The starting design is a 64-residue minibinder of two helices joined by a loop. It lies across the strands of its target, the mycobacterial lipoprotein LpqH. All structures and binding effects here are computed predictions, with no experimental measurement behind them.

Target: MRFRPSALAVAAAAVVSGCGLTGSTPTEPSAQSGEVTVDGTTVETQSVECTRQEWTLLIDASAKPGRAEVFLELGGAQPIVRTVNIQNINDLNGVAGGDNGKAEATNDGSIYTISGTVVGSDPGNPGQSRTMPFEIKAPC

Starting design: NSQLKFILKMIKYFQRLIIMFMQLIANGGGNSEEARKILRKLMRKYRFLIRQYRKLQEELRHHQ

Structure prediction before any mutation:
Amino acid sequence: MRFRPSALAVAAAAVVSGCGLTGSTPTEPSAQSGEVTVDGTTVETQSVECTRQEWTLLIDASAKPGRAEVFLELGGAQPIVRTVNIQNINDLNGVAGGDNGKAEATNDGSIYTISGTVVGSDPGNPGQSRTMPFEIKAPC
Amino acid sequence: NSQLKFILKMIKYFQRLIIMFMQLIANGGGNSEEARKILRKLMRKYRFLIRQYRKLQEELRHHQ
């Protein structure tokens, strides 16, 4: 019991007592909202869709307007963020991937927190890029 | 088929991400050489996913 963090879940003993394989949970819509913070402004997302296959997780967090998407690789000790795509959150766009931006992820068992910096164009100053801090809290 | 659906979601995700990097470059975003390097990597991943999608479709068709 004390070794089983799932004891923190409400719960239904409907789960098989054996641990499942390392297989991922299929795509499921989240009943909980998430949050996206870009450049200090926080927007609540209406829905979060998490799609997992094997070692890959896609997070698609939708606000109206705007969207935040994250591609993660699982299977190590911590999730690895491969790319972040923030579209029209508080009129801001930004991406992280390769040498543009940085991102890290943690998971407390129910919420992924992805944070770092994204690079985007400044709508008030076209022709200039802008590095912006961001945070995505996505219930999965 | 759940593998096909997943690969298609990945394809669409990379397509959106590629468009965003193209827009960053077109709007004179920062270091365009680094952004073009990333865009080339994204295009390779996108093409790889397209090939995997087609391969899996062909395998499923073979068994029908």

The first helix makes most of the contacts. Its Phe6 rests near target Thr51, while Met10, Tyr13 and Phe14 gather around target Phe71, and Leu17, Met20 and Phe21 cover target Val95. Binder Lys9 and Arg16 form salt bridges with target Glu49 and Glu69, respectively. The second helix touches target Asn100 through Ile38.

## Round 1: M10N, M20L, F21W, I38H

Binder Met10 packs on target Phe71, Met20 on Gln87, Asn93 and Val95, Phe21 on Val95 and Asn100, and Ile38 on Asn100. Bearing these four changes, the binder is predicted to bind much less strongly. No reliable pose emerges. Several hydrophobic contacts are disturbed together, so no single change can be blamed.

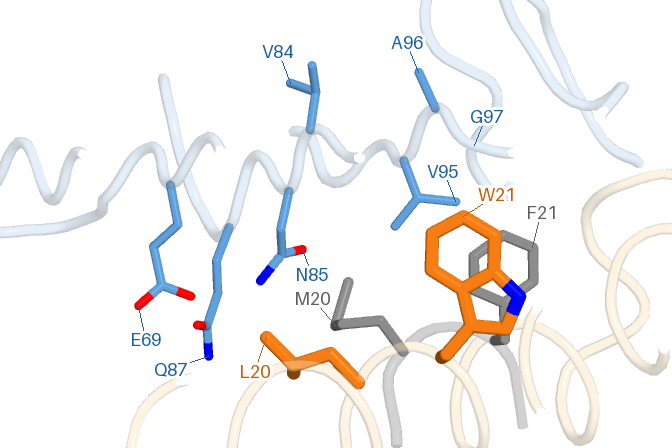
M20L and F21W near target Asn85, Gln87 and Val95, with old side chains gray, new ones orange and target residues blue. In every panel, a dashed line is a polar contact in that particular model; the discussion ignores those that don't recur across predictions.

## Round 2: F6K

Binder Phe6 lies against target Thr51, Gln53 and Thr56. Relative to the starting design, F6K is expected to bind far worse. The model cannot place the binder with confidence, which suggests that this arrangement of the helix relies on the ring's packing.

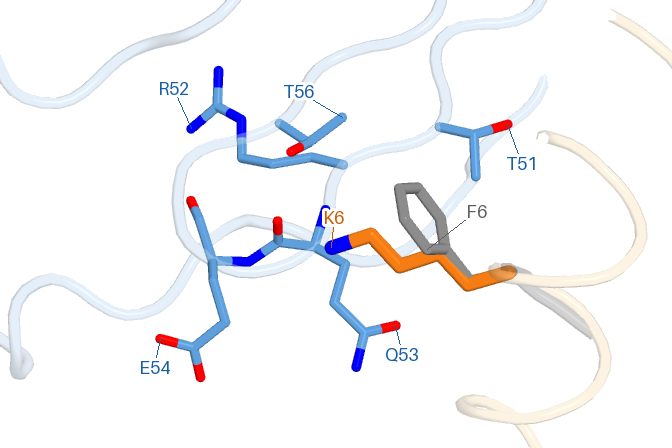
F6K laid onto the earlier pose, beside target Thr51, Gln53 and Thr56.

## Round 3: L17M

Binder Leu17 contacts target Thr83, Asn85 and Val95. The complex bearing L17M is predicted to be about as tight as the starting one. Methionine keeps these partners and adds Val84, though binder Tyr13 loses its hydrogen bond to the target's Thr83 backbone. A flexible hydrophobic side chain appears to serve equally well, and Leu17 stays.

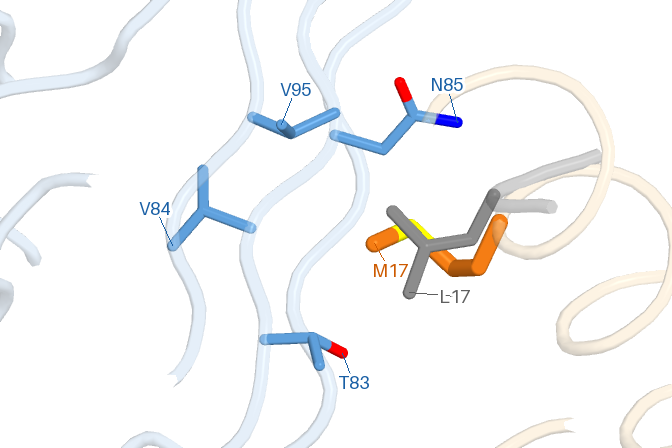
L17M with target Thr83, Val84, Asn85 and Val95.

## Round 4: N31K

Asn31, in the binder's loop, has no lasting contact with the target. Predicted affinity improves after N31K, and this becomes the best design so far. Lysine makes no lasting contact either, so the contacts do not explain the gain.

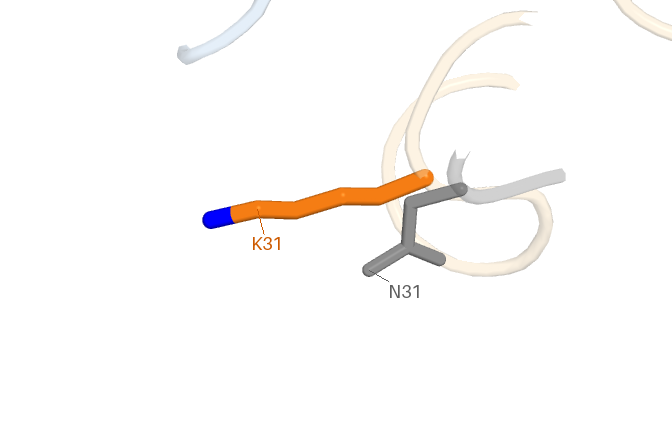
N31K, with no target residue close enough to be drawn.

## Round 5: Y13F

Binder Tyr13 packs on target Leu58, Glu69 and Phe71 and hydrogen-bonds to Thr83. With Y13F, the binder is expected to bind much less strongly. Phenylalanine touches Leu58, Glu69 and Val70 but lacks the hydrogen-bonding hydroxyl. The pose shifts, and binder Met10 leaves target Phe71. The hydroxyl probably anchors the ring in this particular pose.

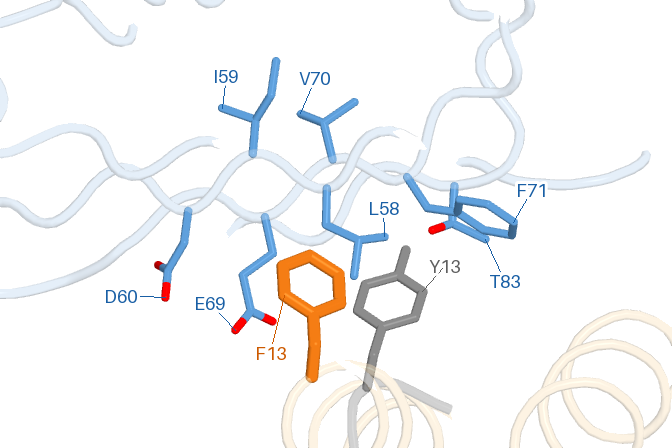
Y13F among target Leu58, Glu69, Val70, Phe71 and Thr83.

## Round 6: L24F

Binder Leu24 sits on target Val119 and Gly120. Relative to the best design so far, L24F is predicted to bind far worse. No dependable pose is found. The site may require leucine's compact, branched shape, which a ring cannot reproduce.

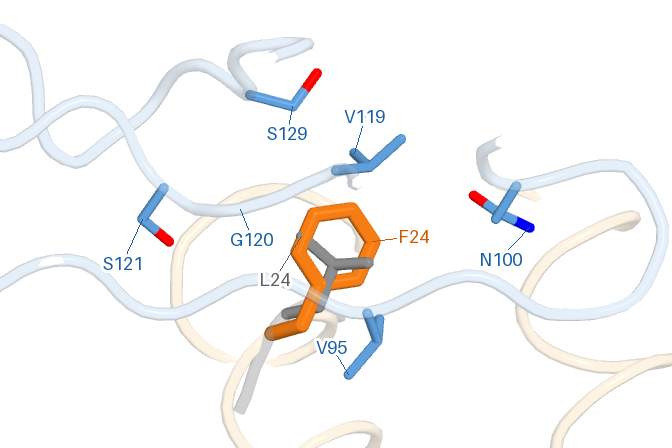
L24F laid onto the earlier pose, near target Val95, Val119 and Gly120.

## Round 7: R16K, L17F, G29R, E34W

Binder Arg16 pairs with target Glu69 and lies against the like-charged Arg67, and Leu17 covers Thr83, Asn85 and Val95. Binder Gly29 and Glu34 graze target Ser129 and Asn100, respectively. The complex bearing all four changes is expected to be far looser. In a different pose, Arg29 packs on target Ser129, while Lys16, Phe17 and Trp34 hold no steady contact. Losing the salt bridge and central packing may both contribute.

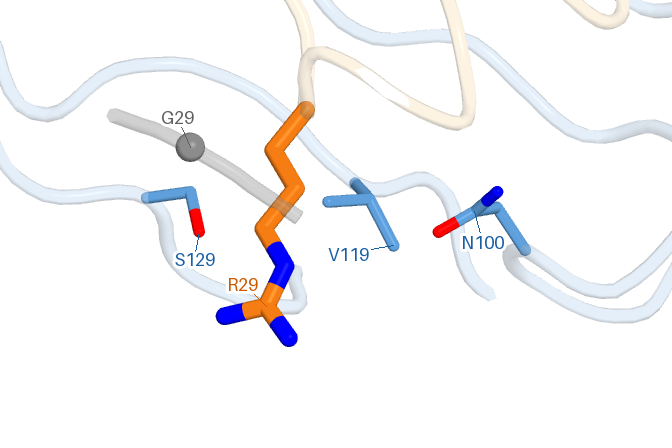
G29R near target Asn100, Val119 and Ser129.

## Round 8: L24M

Binder Leu24, on target Val119 and Gly120, now becomes methionine. Computed affinity falls sharply after L24M, and again the binder has no well-defined placement. Since phenylalanine and methionine are both hydrophobic, shape seems to matter here as well as nonpolar character.

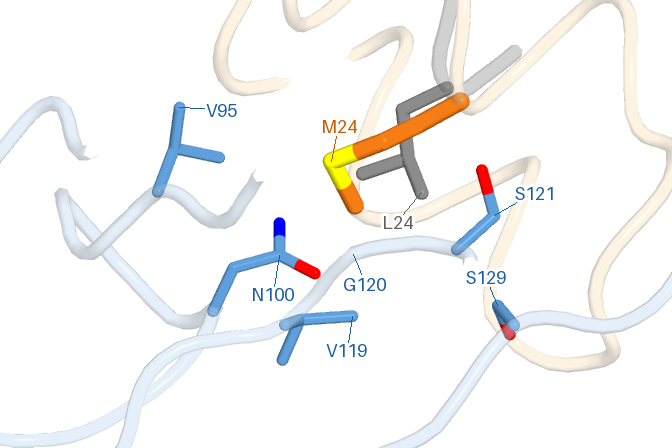
L24M near target Val95, Val119 and Gly120.

## Round 9: E34K

Binder Glu34 only brushes target Asn100. Bearing E34K, the binder is predicted to bind much less strongly. It adopts another pose, in which Lys34 has no steady partner. The charge reversal may matter, but so faint an original contact does not explain the loss.

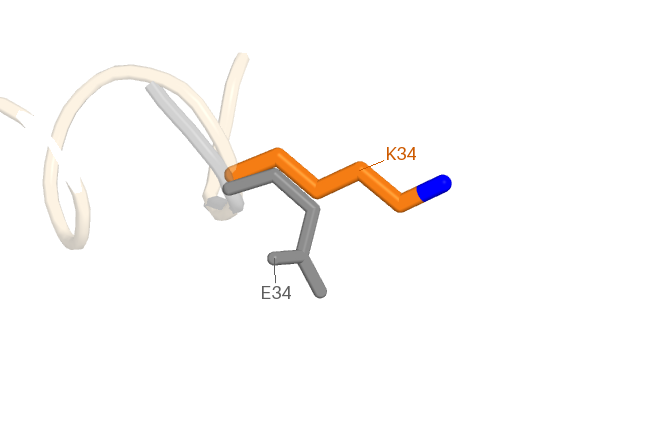
E34K with the old binder laid onto the new pose and no target residue close enough to be drawn.

## Round 10: Q3E, Y13W, F21Y, N27I

Binder Tyr13 hydrogen-bonds to target Thr83, and Phe21 packs on Val95 and Asn100. Binder Gln3 grazes target Gln53, and Asn27 skims Ser121 and the nearby loop. Relative to the best design so far, this combination is expected to bind far worse.

Trp13 spreads over target Leu58, Ile59 and Glu69 through Phe71 but forms no bond to Thr83. Tyr21 bonds to the target's Gly97 backbone, Ile27 packs around Gly127, and Glu3 has no steady contact. The added contacts may fail to repay the lost Thr83 anchor, though no change is isolated.

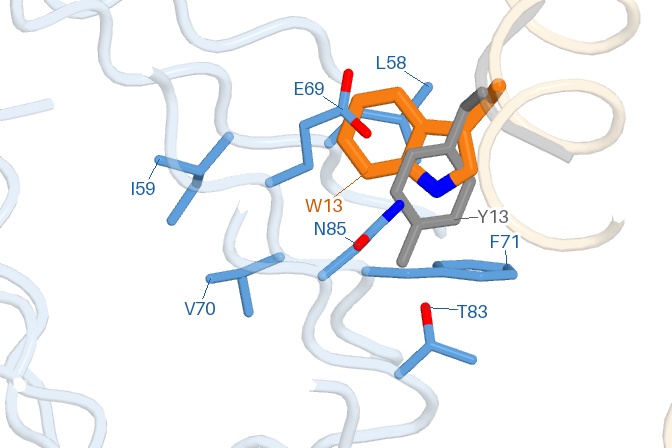
Y13W among target Leu58, Ile59, Glu69, Phe71 and Thr83.

## Round 11: M20N

Binder Met20 lies on target Gln87, Asn93 and Val95. The complex bearing M20N is predicted to be tighter, and the change is carried forward. Asn20 still touches Gln87 and Val95 and adds hydrogen bonds to Asn85 and the Ile86 backbone. This largely polar patch seems to prefer a partner that can satisfy its donors and acceptors.

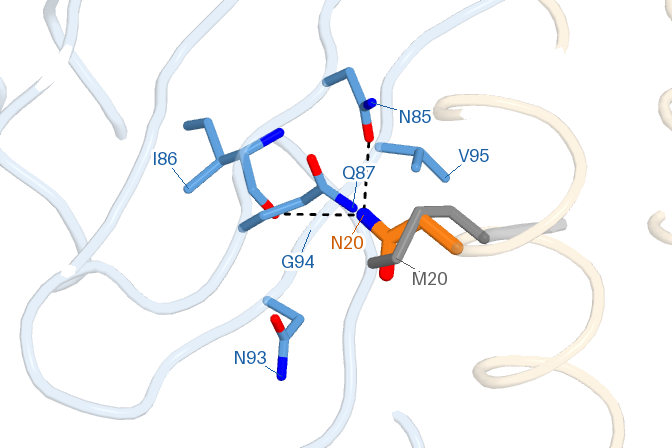
M20N with target Asn85, Ile86, Gln87 and Val95.

## Round 12: L17N

Binder Leu17 packs on target Thr83, Asn85 and Val95. Modelled affinity is greatly reduced after L17N. Asparagine hydrogen-bonds to Thr83 but gives up the packing, and binder Asn20 loses its bond to target Ile86. Given that methionine is tolerated, position 17 probably needs nonpolar bulk, although a polar group suits position 20 just one turn away.

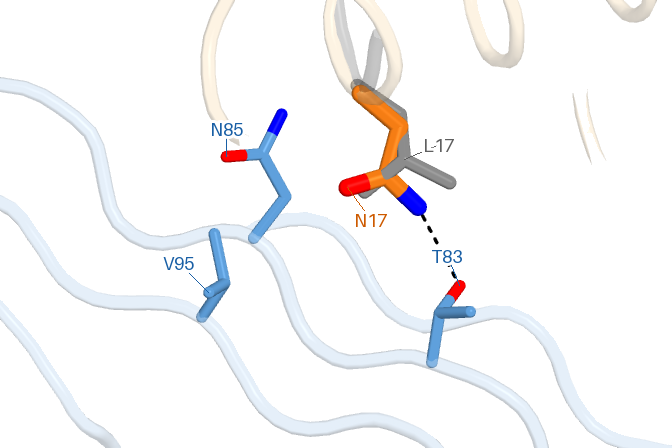
L17N with the old binder laid onto the new pose, beside target Thr83, Asn85 and Val95.

## Round 13: N20S

Binder Asn20 bonds to target Asn85 and Ile86 and touches Gln87 and Val95. With N20S, the binder is predicted to bind more strongly, and serine is kept. Only the Asn85 hydrogen bond remains, while binder Ile38 gains packing on target Gly97 and Gly98. A smaller polar side chain may let the helices settle closer.

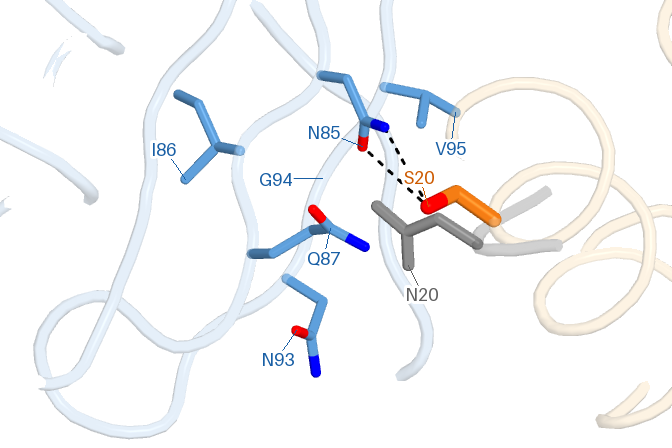
N20S near target Asn85, Ile86, Gln87 and Val95.

## Round 14: F6K, Y13I, G29V, E34S

Binder Phe6 packs on target Thr51, Gln53 and Thr56, and Tyr13 lies on Leu58 and Glu69 through Phe71, with hydrogen bonds to Phe71's backbone and Thr83. Binder Gly29 grazes target Gly127 and Ser129, and Glu34 has no steady contact. Relative to the best design so far, this set is predicted to bind better, and all four changes are kept.

The pose shifts. Lys6 bonds to the target's Arg52 backbone, Ile13 packs on Leu58, Asp60 and Glu69, Val29 meets Ser129, and Ser34 bonds to the Asp99 backbone. Both F6K and removal of the Tyr13 hydroxyl were very costly alone in earlier designs, so their effects seem to depend on the pose and surrounding sequence. No single change can take the credit.

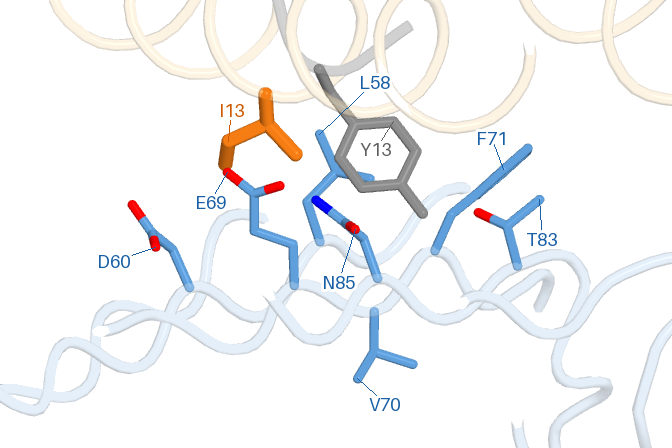
Y13I among target Leu58, Asp60, Glu69, Phe71 and Thr83.

## Round 15: F14L, S20L, F21M, K41E

Binder Phe14 covers target Thr56, Leu58 and Phe71, Ser20 bonds to Asn85, and Phe21 covers Thr83, Val95 and Gly97. Binder Lys41 pairs with target Glu73 and touches Phe71 and Arg82. The complex bearing these changes is expected to be far looser, and no credible pose emerges. Removing both rings and a hydrogen-bonding group while placing an acid beside Glu73 offers several possible causes.

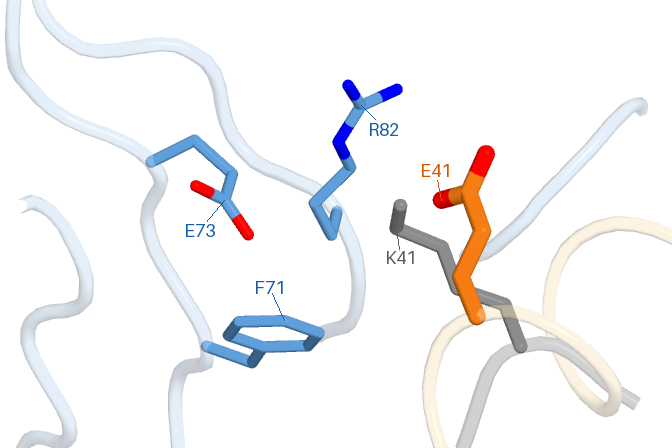
K41E near target Phe71, Glu73 and Arg82.

## Round 16: M10I, F14Y, K45Y, F48L

Binder Met10 spans target Thr51, Gln53, Thr56 and Leu58, and Phe14 covers Thr56, Leu58 and Phe71. Binder Lys45 bonds to target Thr56, touches Phe71 and pairs with Glu73, while Phe48 grazes Gln53. Predicted affinity is reduced after these changes. Ile10 and Tyr14 both lose Thr56, Tyr45 replaces the salt bridge with a neutral hydrogen bond, and Leu48 has no steady contact. Thinner packing and weaker charge pairing may share the blame.

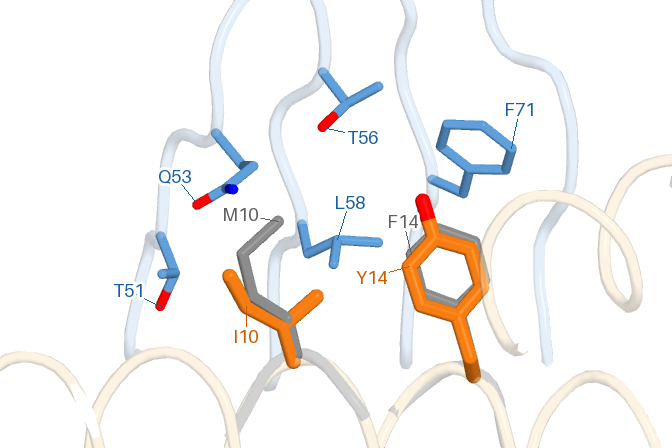
M10I and F14Y with target Thr51, Gln53, Thr56, Leu58 and Phe71.

## What the target asks of a binder

The best design overall comes from round 14 and carries F6K, Y13I, M20S, G29V, N31K and E34S. It is predicted to bind far better than the start, with a confidently modelled interface.

Final design: NSQLKKILKMIKIFQRLIISFMQLIANGVGKSESARKILRKLMRKYRFLIRQYRKLQEELRHHQ

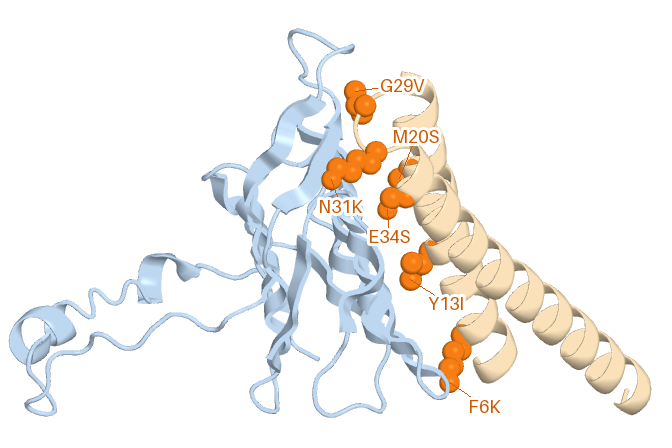
The final complex, with the target pale blue, the binder pale orange and side chains that differ from the start as orange spheres.

The predictions favor a hydrophobic stripe on the first helix, with Met10, Ile13 and Phe14 around target Leu58, and Phe21 and Leu24 over target Val95. They favor leucine at binder position 24, leucine or methionine at 17 (tested before the final shift in pose), and a small polar residue at 20, facing target Asn85.

Charge pairs border this stripe in the final model: binder Lys9 with target Glu49, Arg16 with Asp60 and Glu69, and Lys41 and Lys45 with Glu73. These were never tested singly. Binder Lys31 and Ser34 engage the target's loop at Asp99 and Asn100.

The predictions argue against phenylalanine or methionine at 24, asparagine at 17 and lysine at 34. They also argue against changing Phe6 or Tyr13 in isolation, since replacements there are favored only within a combination that reseats the binder.